# Reading a nanobody interface on a DUF6848 domain-containing protein

The surface that this nanobody (VHH) covers on its target, a DUF6848 domain-containing protein, centres on an exposed strand that runs into an acidic loop. Helices bearing charged and nonpolar side chains lie alongside.

Target sequence: MAEELKKDAGEKQQDVGQAQIEQWKARYGKVYALEGEELTVYCRKPGRAEMARFAKELQRDLYRASWNLLVACRLHPDVAVLQQISEEKPGVILSLAGELAELSGANTAFLSRAL

Starting nanobody: QVQLVESGGGLVQAGDSLRLSCAASGRDTSARGMGWFRQALGKEREFVAVIFRRDGHTYYTDSVKGRFTISRDNAKNTVYLQMNSLKPEDTAVYYCARAGRPALVIDSDDDDYKYWGQGTQVTVSS

Predicted starting complex, target first:
Amino acid sequence: MAEELKKDAGEKQQDVGQAQIEQWKARYGKVYALEGEELTVYCRKPGRAEMARFAKELQRDLYRASWNLLVACRLHPDVAVLQQISEEKPGVILSLAGELAELSGANTAFLSRAL
Amino acid sequence: QVQLVESGGGLVQAGDSLRLSCAASGRDTSARGMGWFRQALGKEREFVAVIFRRDGHTYYTDSVKGRFTISRDNAKNTVYLQMNSLKPEDTAVYYCARAGRPALVIDSDDDDYKYWGQGTQVTVSS
Repeated sequence: MAEELKKDAGEKQQDVGQAQIEQWKARYGKVYALEGEELTVYCRKPGRAEMARFAKELQRDLYRASWNLLVACRLHPDVAVLQQISEEKPGVILSLAGELAELSGANTAFLSRAL
Repeated sequence: QVQLVESGGGLVQAGDSLRLSCAASGRDTSARGMGWFRQALGKEREFVAVIFRRDGHTYYTDSVKGRFTISRDNAKNTVYLQMNSLKPEDTAVYYCARAGRPALVIDSDDDDYKYWGQGTQVTVSS
């Protein structure tokens, strides 16, 4: 049995603190904060595989491509929080995914044609 | 356009405390990630601490954890760095910096900070 983080505190979305960020940095390298008006999304930079999937899916459905990129690279908050935002303010998902894609150079000419 | 003005630096002895302030002004002073960097003589500028606007989360470089505290007063558009238990190794020019876009690297990479203050000298003597 792997030793798991304690879950008995009722802290569903523990504040992002020093230790959590250090764990993410140890596992993923650089950690980014995407600051919006209503939330901060902590994420890693999309890699080649995520960007390739994003570019492929973008040809069919901008929103689905954006959602999948964001979910794949997010570290916090939980997907359930993002889902609620998607239902209430879906444009926030597009904006966050755009910022995320820019971390990996997504404003190249071929990606601008898809948008 | 954002302007940043640091204050609070000075000469102190090891073990003393200082509090630095960074006042932001100009168009779009809405808070974004703000941080402190420092540059000792002959060394590259290094990350010290960051505070995020929305959730107030903070992050510190290893050498200052437990001694320094970054905080902000959103009403005054001001960020503070409380420096306790100062060591001679903390001697540096301290710079305040503010992100220019929503995305910000959390650690020592200063490329995402667009706006910088002029710096304030902190000197810690033994």

Every structure and every effect on binding described here is computed, not measured. Residues are numbered sequentially along each chain, without an antibody numbering scheme. Each variant is built on and compared with the baseline, the best design so far, which changes only when a variant improves on it.

## The CDR2 face and the backbone contacts

Binder F52 rests against target A33 and E35, while binder Y59 lies across target Q18, I21, E22 and K25. Which is predicted to bind more tightly, the F52Y/Y59V variant or the baseline?

Result: The baseline. The variant has no reliably modelled position on the target. Valine may cover too little of the helix, but its effect cannot be separated from that of F52Y.

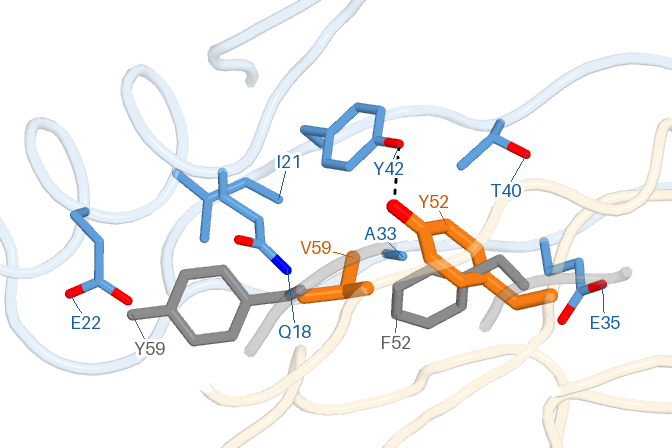
F52Y/Y59V is shown with old side chains in gray, new ones in orange and target residues, including Q18, I21, A33 and E35, in blue. These views use one predicted model apiece and draw its polar contacts as dashes; a bond that most other predictions lack is treated as absent in the text.

Binder G33, in CDR1, hydrogen-bonds through its backbone to target E35, and binder L104, in CDR3, pairs backbone to backbone with target A33. Would G33N/L104R be expected to mature affinity?

Result: No, it erodes predicted affinity. The new contacts are uncertain. Both original contacts use the main chain, so either mutation might disturb the local loop shape.

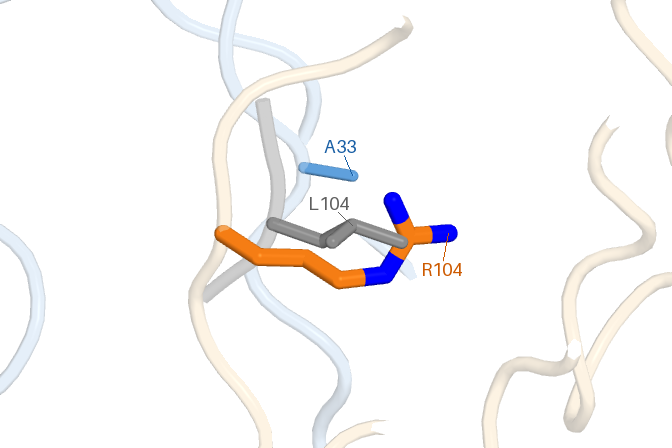
The L104R mutation is shown beside target A33.

Y59L alone changes the binder tyrosine that covers target Q18, I21, E22 and K25. Is it predicted to be favourable or unfavourable for binding?

Result: Unfavourable. No dependable arrangement of the complex emerges. Leucine is hydrophobic but lacks the flat ring and hydroxyl, which probably suit this partly polar helix face.

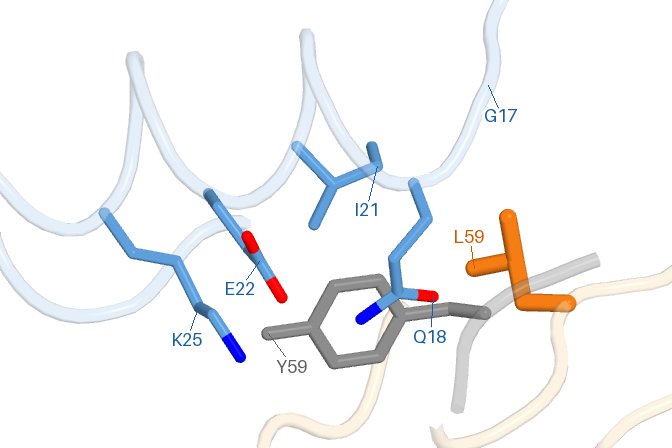
Y59L is shown with target G17, Q18, I21, E22 and K25.

Y59R replaces the same ring, which spans the target helix from Q18 to K25, with a positive side chain. Does predicted binding go down?

Result: Yes, it drops sharply, and the binder cannot be placed with confidence. Arginine could in principle pair with target E22, but target K25 is also close. Together with leucine, it suggests that this site prefers an aromatic ring.

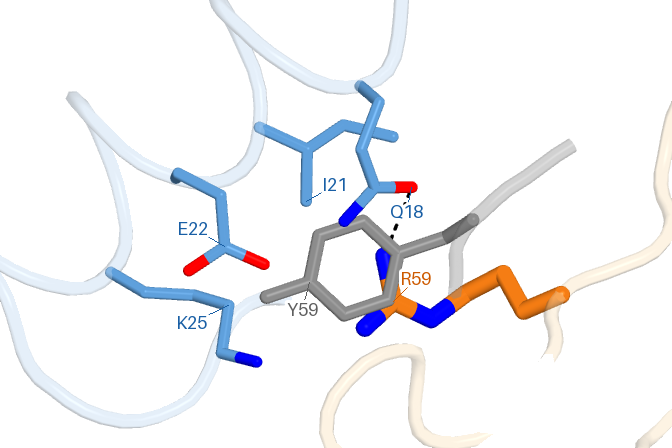
Y59R is shown with target Q18, I21, E22 and K25.

## CDR3 along the target strand

Binder I106 nestles among target I21, V31 and Y42 and shares a backbone hydrogen bond with that valine. Which direction does modelled binding move with I106R?

Result: Steeply downward. The variant's contacts cannot be read reliably, but a long, charged side chain is probably a poor match for this largely nonpolar patch.

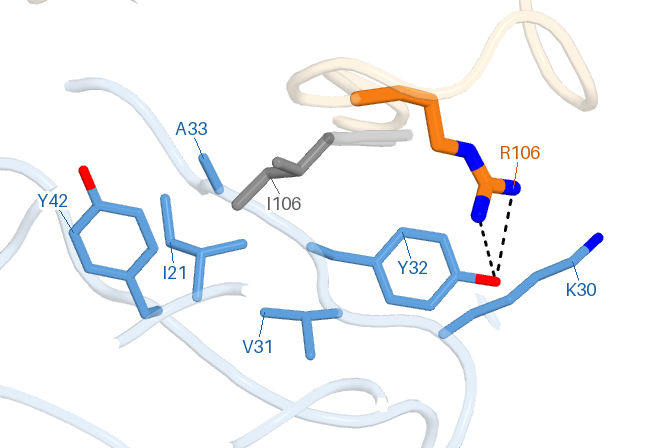
I106R is shown among target I21, K30, V31, Y32, A33 and Y42.

Binder D109 forms a salt bridge with target K30. Would D109E be expected to hurt the nanobody's hold on the target?

Result: No, it likely has no real effect. The glutamate makes no lasting contact with the target, which suggests that the original salt bridge contributes little. The baseline keeps D109.

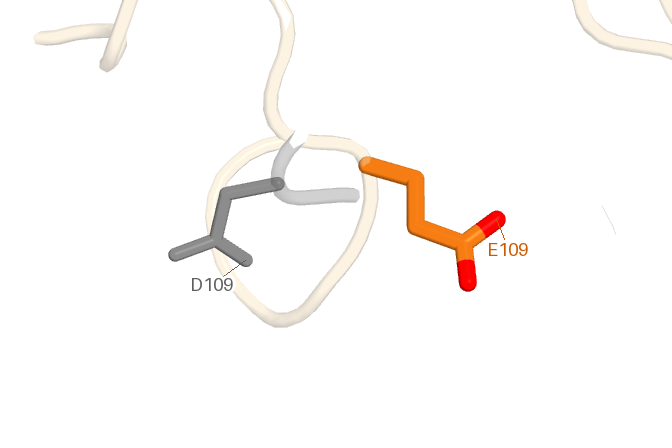
D109E is shown with the old binder laid onto the new pose and no target residue close enough to draw.

I106D puts a short acid in place of the binder isoleucine that touches target I21, V31 and Y42. Which has the tighter predicted binding, variant or baseline?

Result: The baseline does. The variant finds no convincing fit. Since both charges fare poorly here, the likely cost is moving a charged group out of water and against nonpolar surface.

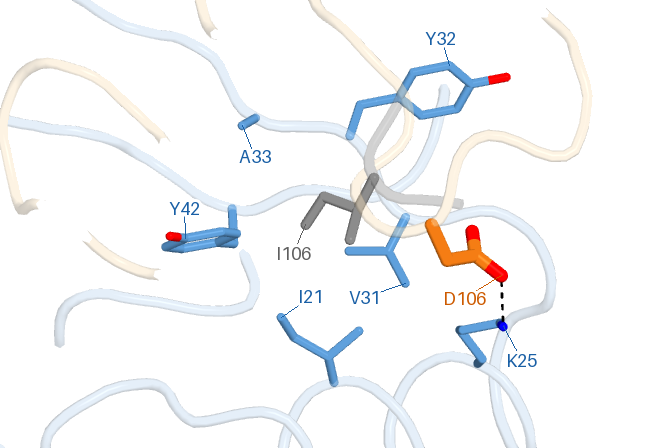
I106D is shown among target I21, K25, V31, Y32, A33 and Y42.

## CDR2 and the acidic loop

Binder R53 hydrogen-bonds to target E35 through its backbone. Would R53K count as an affinity-maturing mutation?

Result: No, predicted affinity stays flat. Lysine preserves both the backbone bond and the positive charge, which plausibly explains the tie. The starting design remains the baseline.

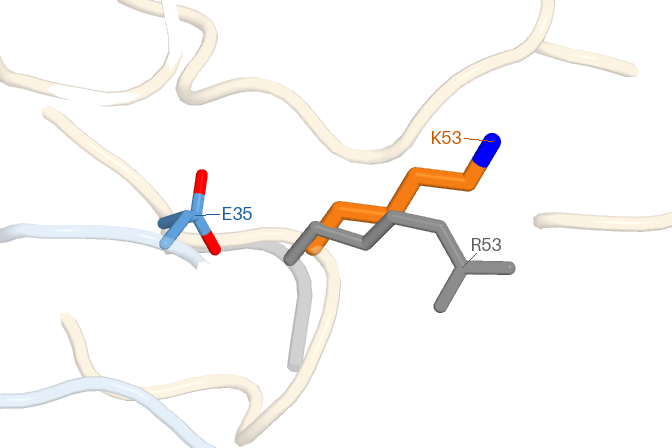
R53K is shown beside target E35.

Binder R54 lies along target E37, E38 and L39, forming a salt bridge with E37 and a hydrogen bond to its backbone, while its own backbone bonds to target E35. In CDR3, binder V105 touches target K30 and Y32. Is R54S/V105P favourable or unfavourable for modelled binding?

Result: Favourable, and this variant becomes the baseline. Binder S54 keeps the backbone bond and the contact with target L39, adding hydrogen bonds to target E35 and the backbone of G36 and L39. Binder P105 touches the same residues as valine did.

Elsewhere, binder H57 reaches target Q14 and binder Y59 bonds to target E22, while the bonds from binder G33, D55 and K65 to target E35, Y42 and E22, respectively, disappear. Serine may fit the loop more closely and proline may stiffen CDR3, but neither can be credited alone.

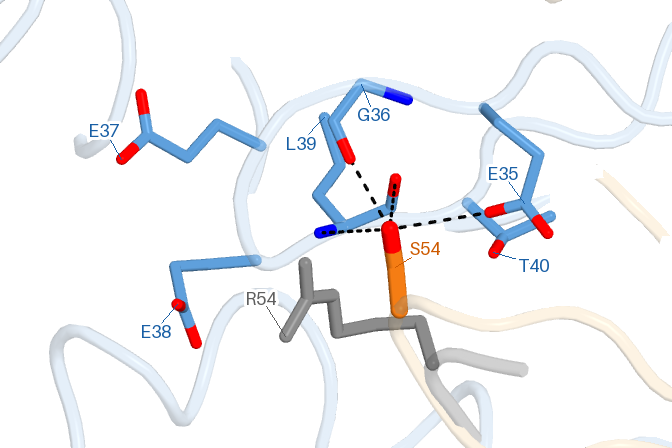
The R54S mutation is shown against target residues E35 through T40.

## CDR3 between strand and helix

Binder L104 meets the target through a main-chain hydrogen bond with A33. After L104E, does predicted binding fall?

Result: Yes, by a large margin, and no trustworthy complex is obtained. The backbone contact does not explain this, since glutamate could also make it. Repulsion from target E35 is possible, although the earlier variant containing L104R also lost ground, so leucine may instead help shape CDR3.

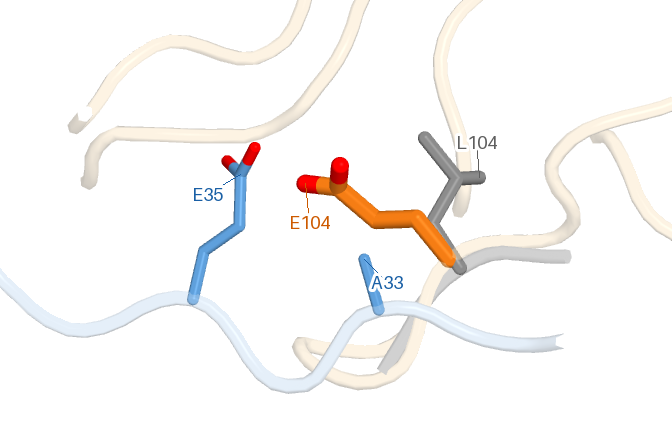
L104E is shown with target A33 and E35.

Binder A103 touches the target's L103, a helix residue that happens to share its number. Which way does computed binding move with A103L?

Result: Downward. The new leucine reaches target Y32, L34 and E99 as well as L103. However, binder S54 loses its bond to the backbone of target L39, and binder H57 loses its bond to target Q14 and its contact with V16. The added bulk may nudge CDR2 out of place.

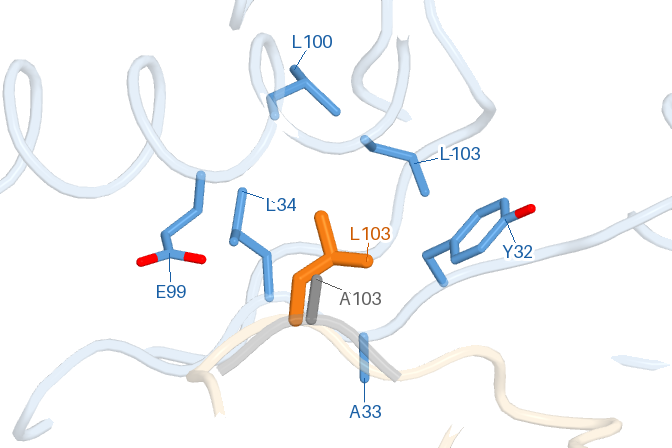
Binder A103L is shown among target Y32, A33, L34, E99, L100 and L103.

Binder R101 forms salt bridges with target E99 and E102 and leans on the latter. Would R101K weaken the interaction?

Result: No, little change is predicted, and the baseline keeps R101. Lysine holds no consistent target contact, and binder H57 slips away from target Q14 and V16. These salt bridges therefore seem dispensable, at least while a positive charge remains.

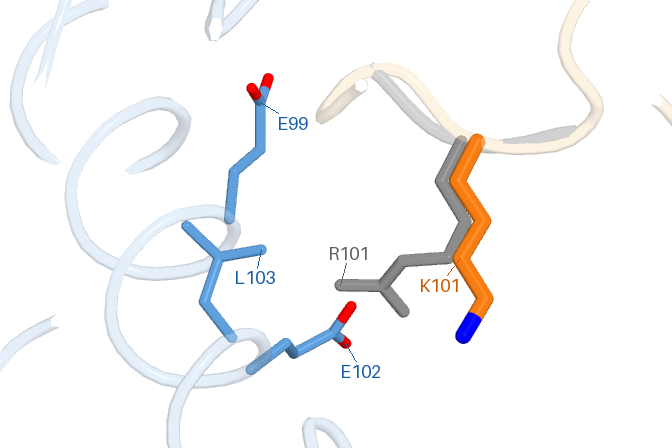
R101K is shown with target E99, E102 and L103.

## Around target Y42, L103 and the acidic patches

Binder H57 hydrogen-bonds to target Y42 and the backbone of target Q13 and Q14, and sits against Q14, V16 and Y42. Which is modelled to bind more tightly, the H57G variant or the baseline?

Result: The H57G variant, which becomes the baseline. Glycine only grazes target Y42, but binder D55 now bonds to that tyrosine and rests on target T40. Binder R53 gains a salt bridge with target E37, while binder P105 leaves target K30. Removing the histidine may let CDR2 settle closer to the strand, outweighing the lost contacts.

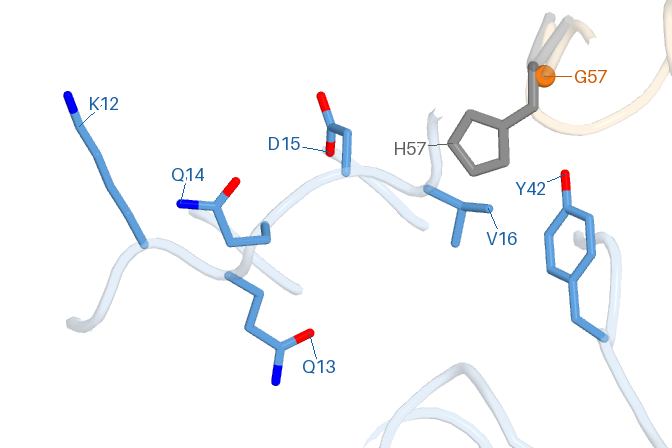
H57G is shown with target K12 through V16 and Y42.

On this baseline, binder A103 still touches target L103. Would A103L mature affinity in this setting?

Result: No, it is predicted to erode affinity. Leucine again contacts target Y32, L34, E99 and L103, and this time binder R53 loses its salt bridge with target E37. In both settings extra local packing comes with losses in CDR2, suggesting that a small residue lets the whole binder seat better.

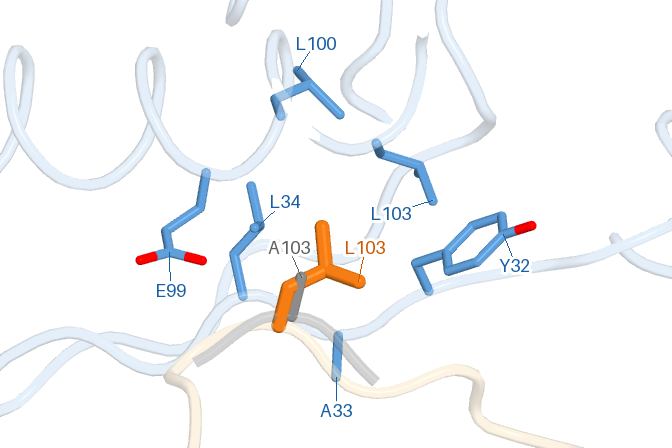
Binder A103L is shown near target Y32, A33, L34, E99, L100 and L103.

Binder I106 now contacts target I21, V31, Y32, A33 and Y42, and pairs with the backbone of V31. Is I106V expected to be favourable or unfavourable for binding?

Result: Favourable, so it joins the baseline. Valine gives up target A33 but retains the other contacts, including the backbone bond. Binder P105 regains target K30, while binder R53 loses its salt bridge with target E37. A smaller branched, nonpolar side chain may let CDR3 lie more comfortably along the strand.

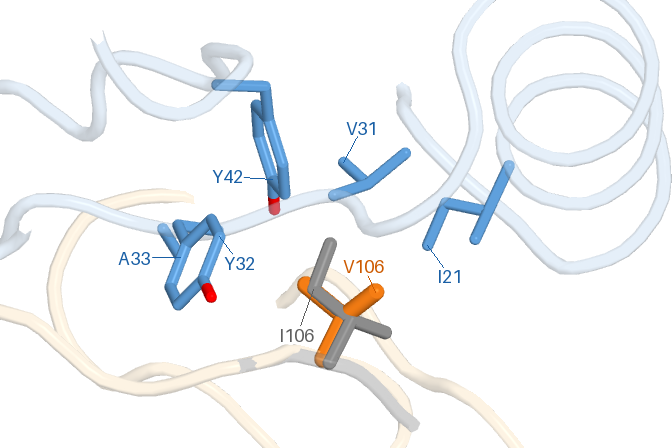
I106V is shown among target I21, V31, Y32, A33 and Y42.

Binder S54 hydrogen-bonds to target E35 and the backbone of G36 and touches L39, while binder R101 pairs with target E99 and E102. Would S54R/R101I hurt binding?

Result: Yes, it is predicted to hurt badly. Binder R54 bonds to the backbone of target G36 and E37, touches L39 and forms a salt bridge with E37, but no longer bonds to E35. Binder I101 finds no stable partner.

Although binder G33 regains its bond to target E35, binder A31 loses touch with that residue and binder P102 loses its backbone pairing with it. The backbone bond from binder D55 to target T40 also goes. A disrupted network around target E35 is a plausible cause, but neither mutation is isolated.

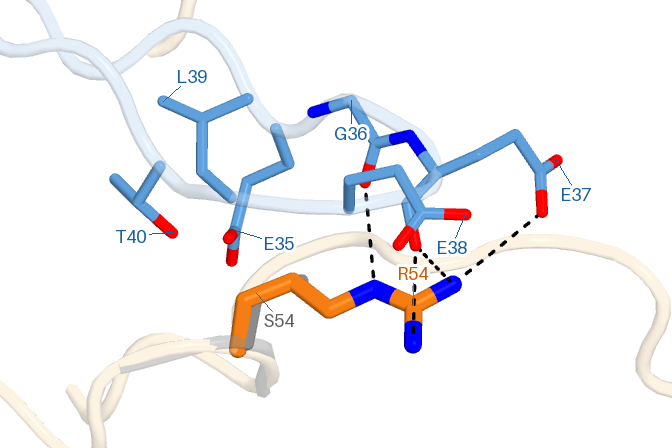
The S54R mutation is shown against target residues E35 through T40.

## The whole interface

The best design overall carries R54S/H57G/V105P/I106V. Its interface is modelled with confidence, and its predicted binding is far better than that of the starting nanobody.

Final sequence: QVQLVESGGGLVQAGDSLRLSCAASGRDTSARGMGWFRQALGKEREFVAVIFRSDGGTYYTDSVKGRFTISRDNAKNTVYLQMNSLKPEDTAVYYCARAGRPALPVDSDDDDYKYWGQGTQVTVSS

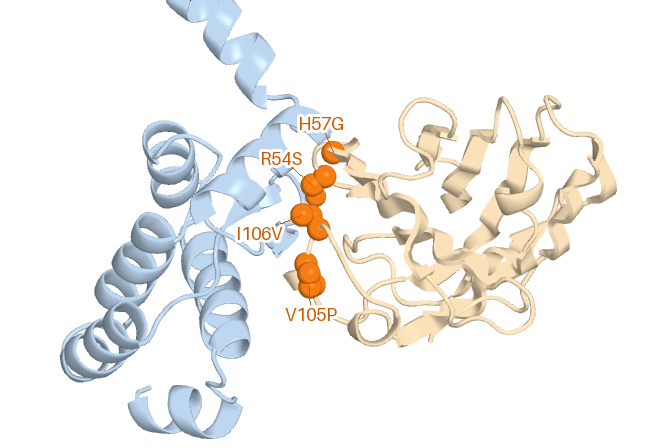
The final complex is shown with the target in pale blue, the binder in pale orange and the side chains that differ from the start as orange spheres.

The predictions favour a binder that pairs with the target's exposed strand: the backbones of binder P102, L104 and V106 meet target E35, A33 and V31. Along this stretch of CDR3, they favour a small alanine at 103, leucine at 104 and a compact nonpolar residue at 106, where valine outperforms isoleucine.

In CDR2, they favour tyrosine at 59 against target Q18 and I21, and glycine at 57, which appears to help binder D55 engage target T40 and Y42. Serine at 54, hydrogen-bonded into the acidic loop, is favoured jointly with proline at 105. Swaps that preserve charge at binder 53, 101 and 109 look neutral, even when salt bridges vanish.

The predictions argue against charge at binder 104 or 106, leucine's bulk at 103, loss of the ring at 59 and the S54R/R101I combination. Overall, they favour side chains that let the backbone sit snugly on this target over larger ones that simply touch more of it.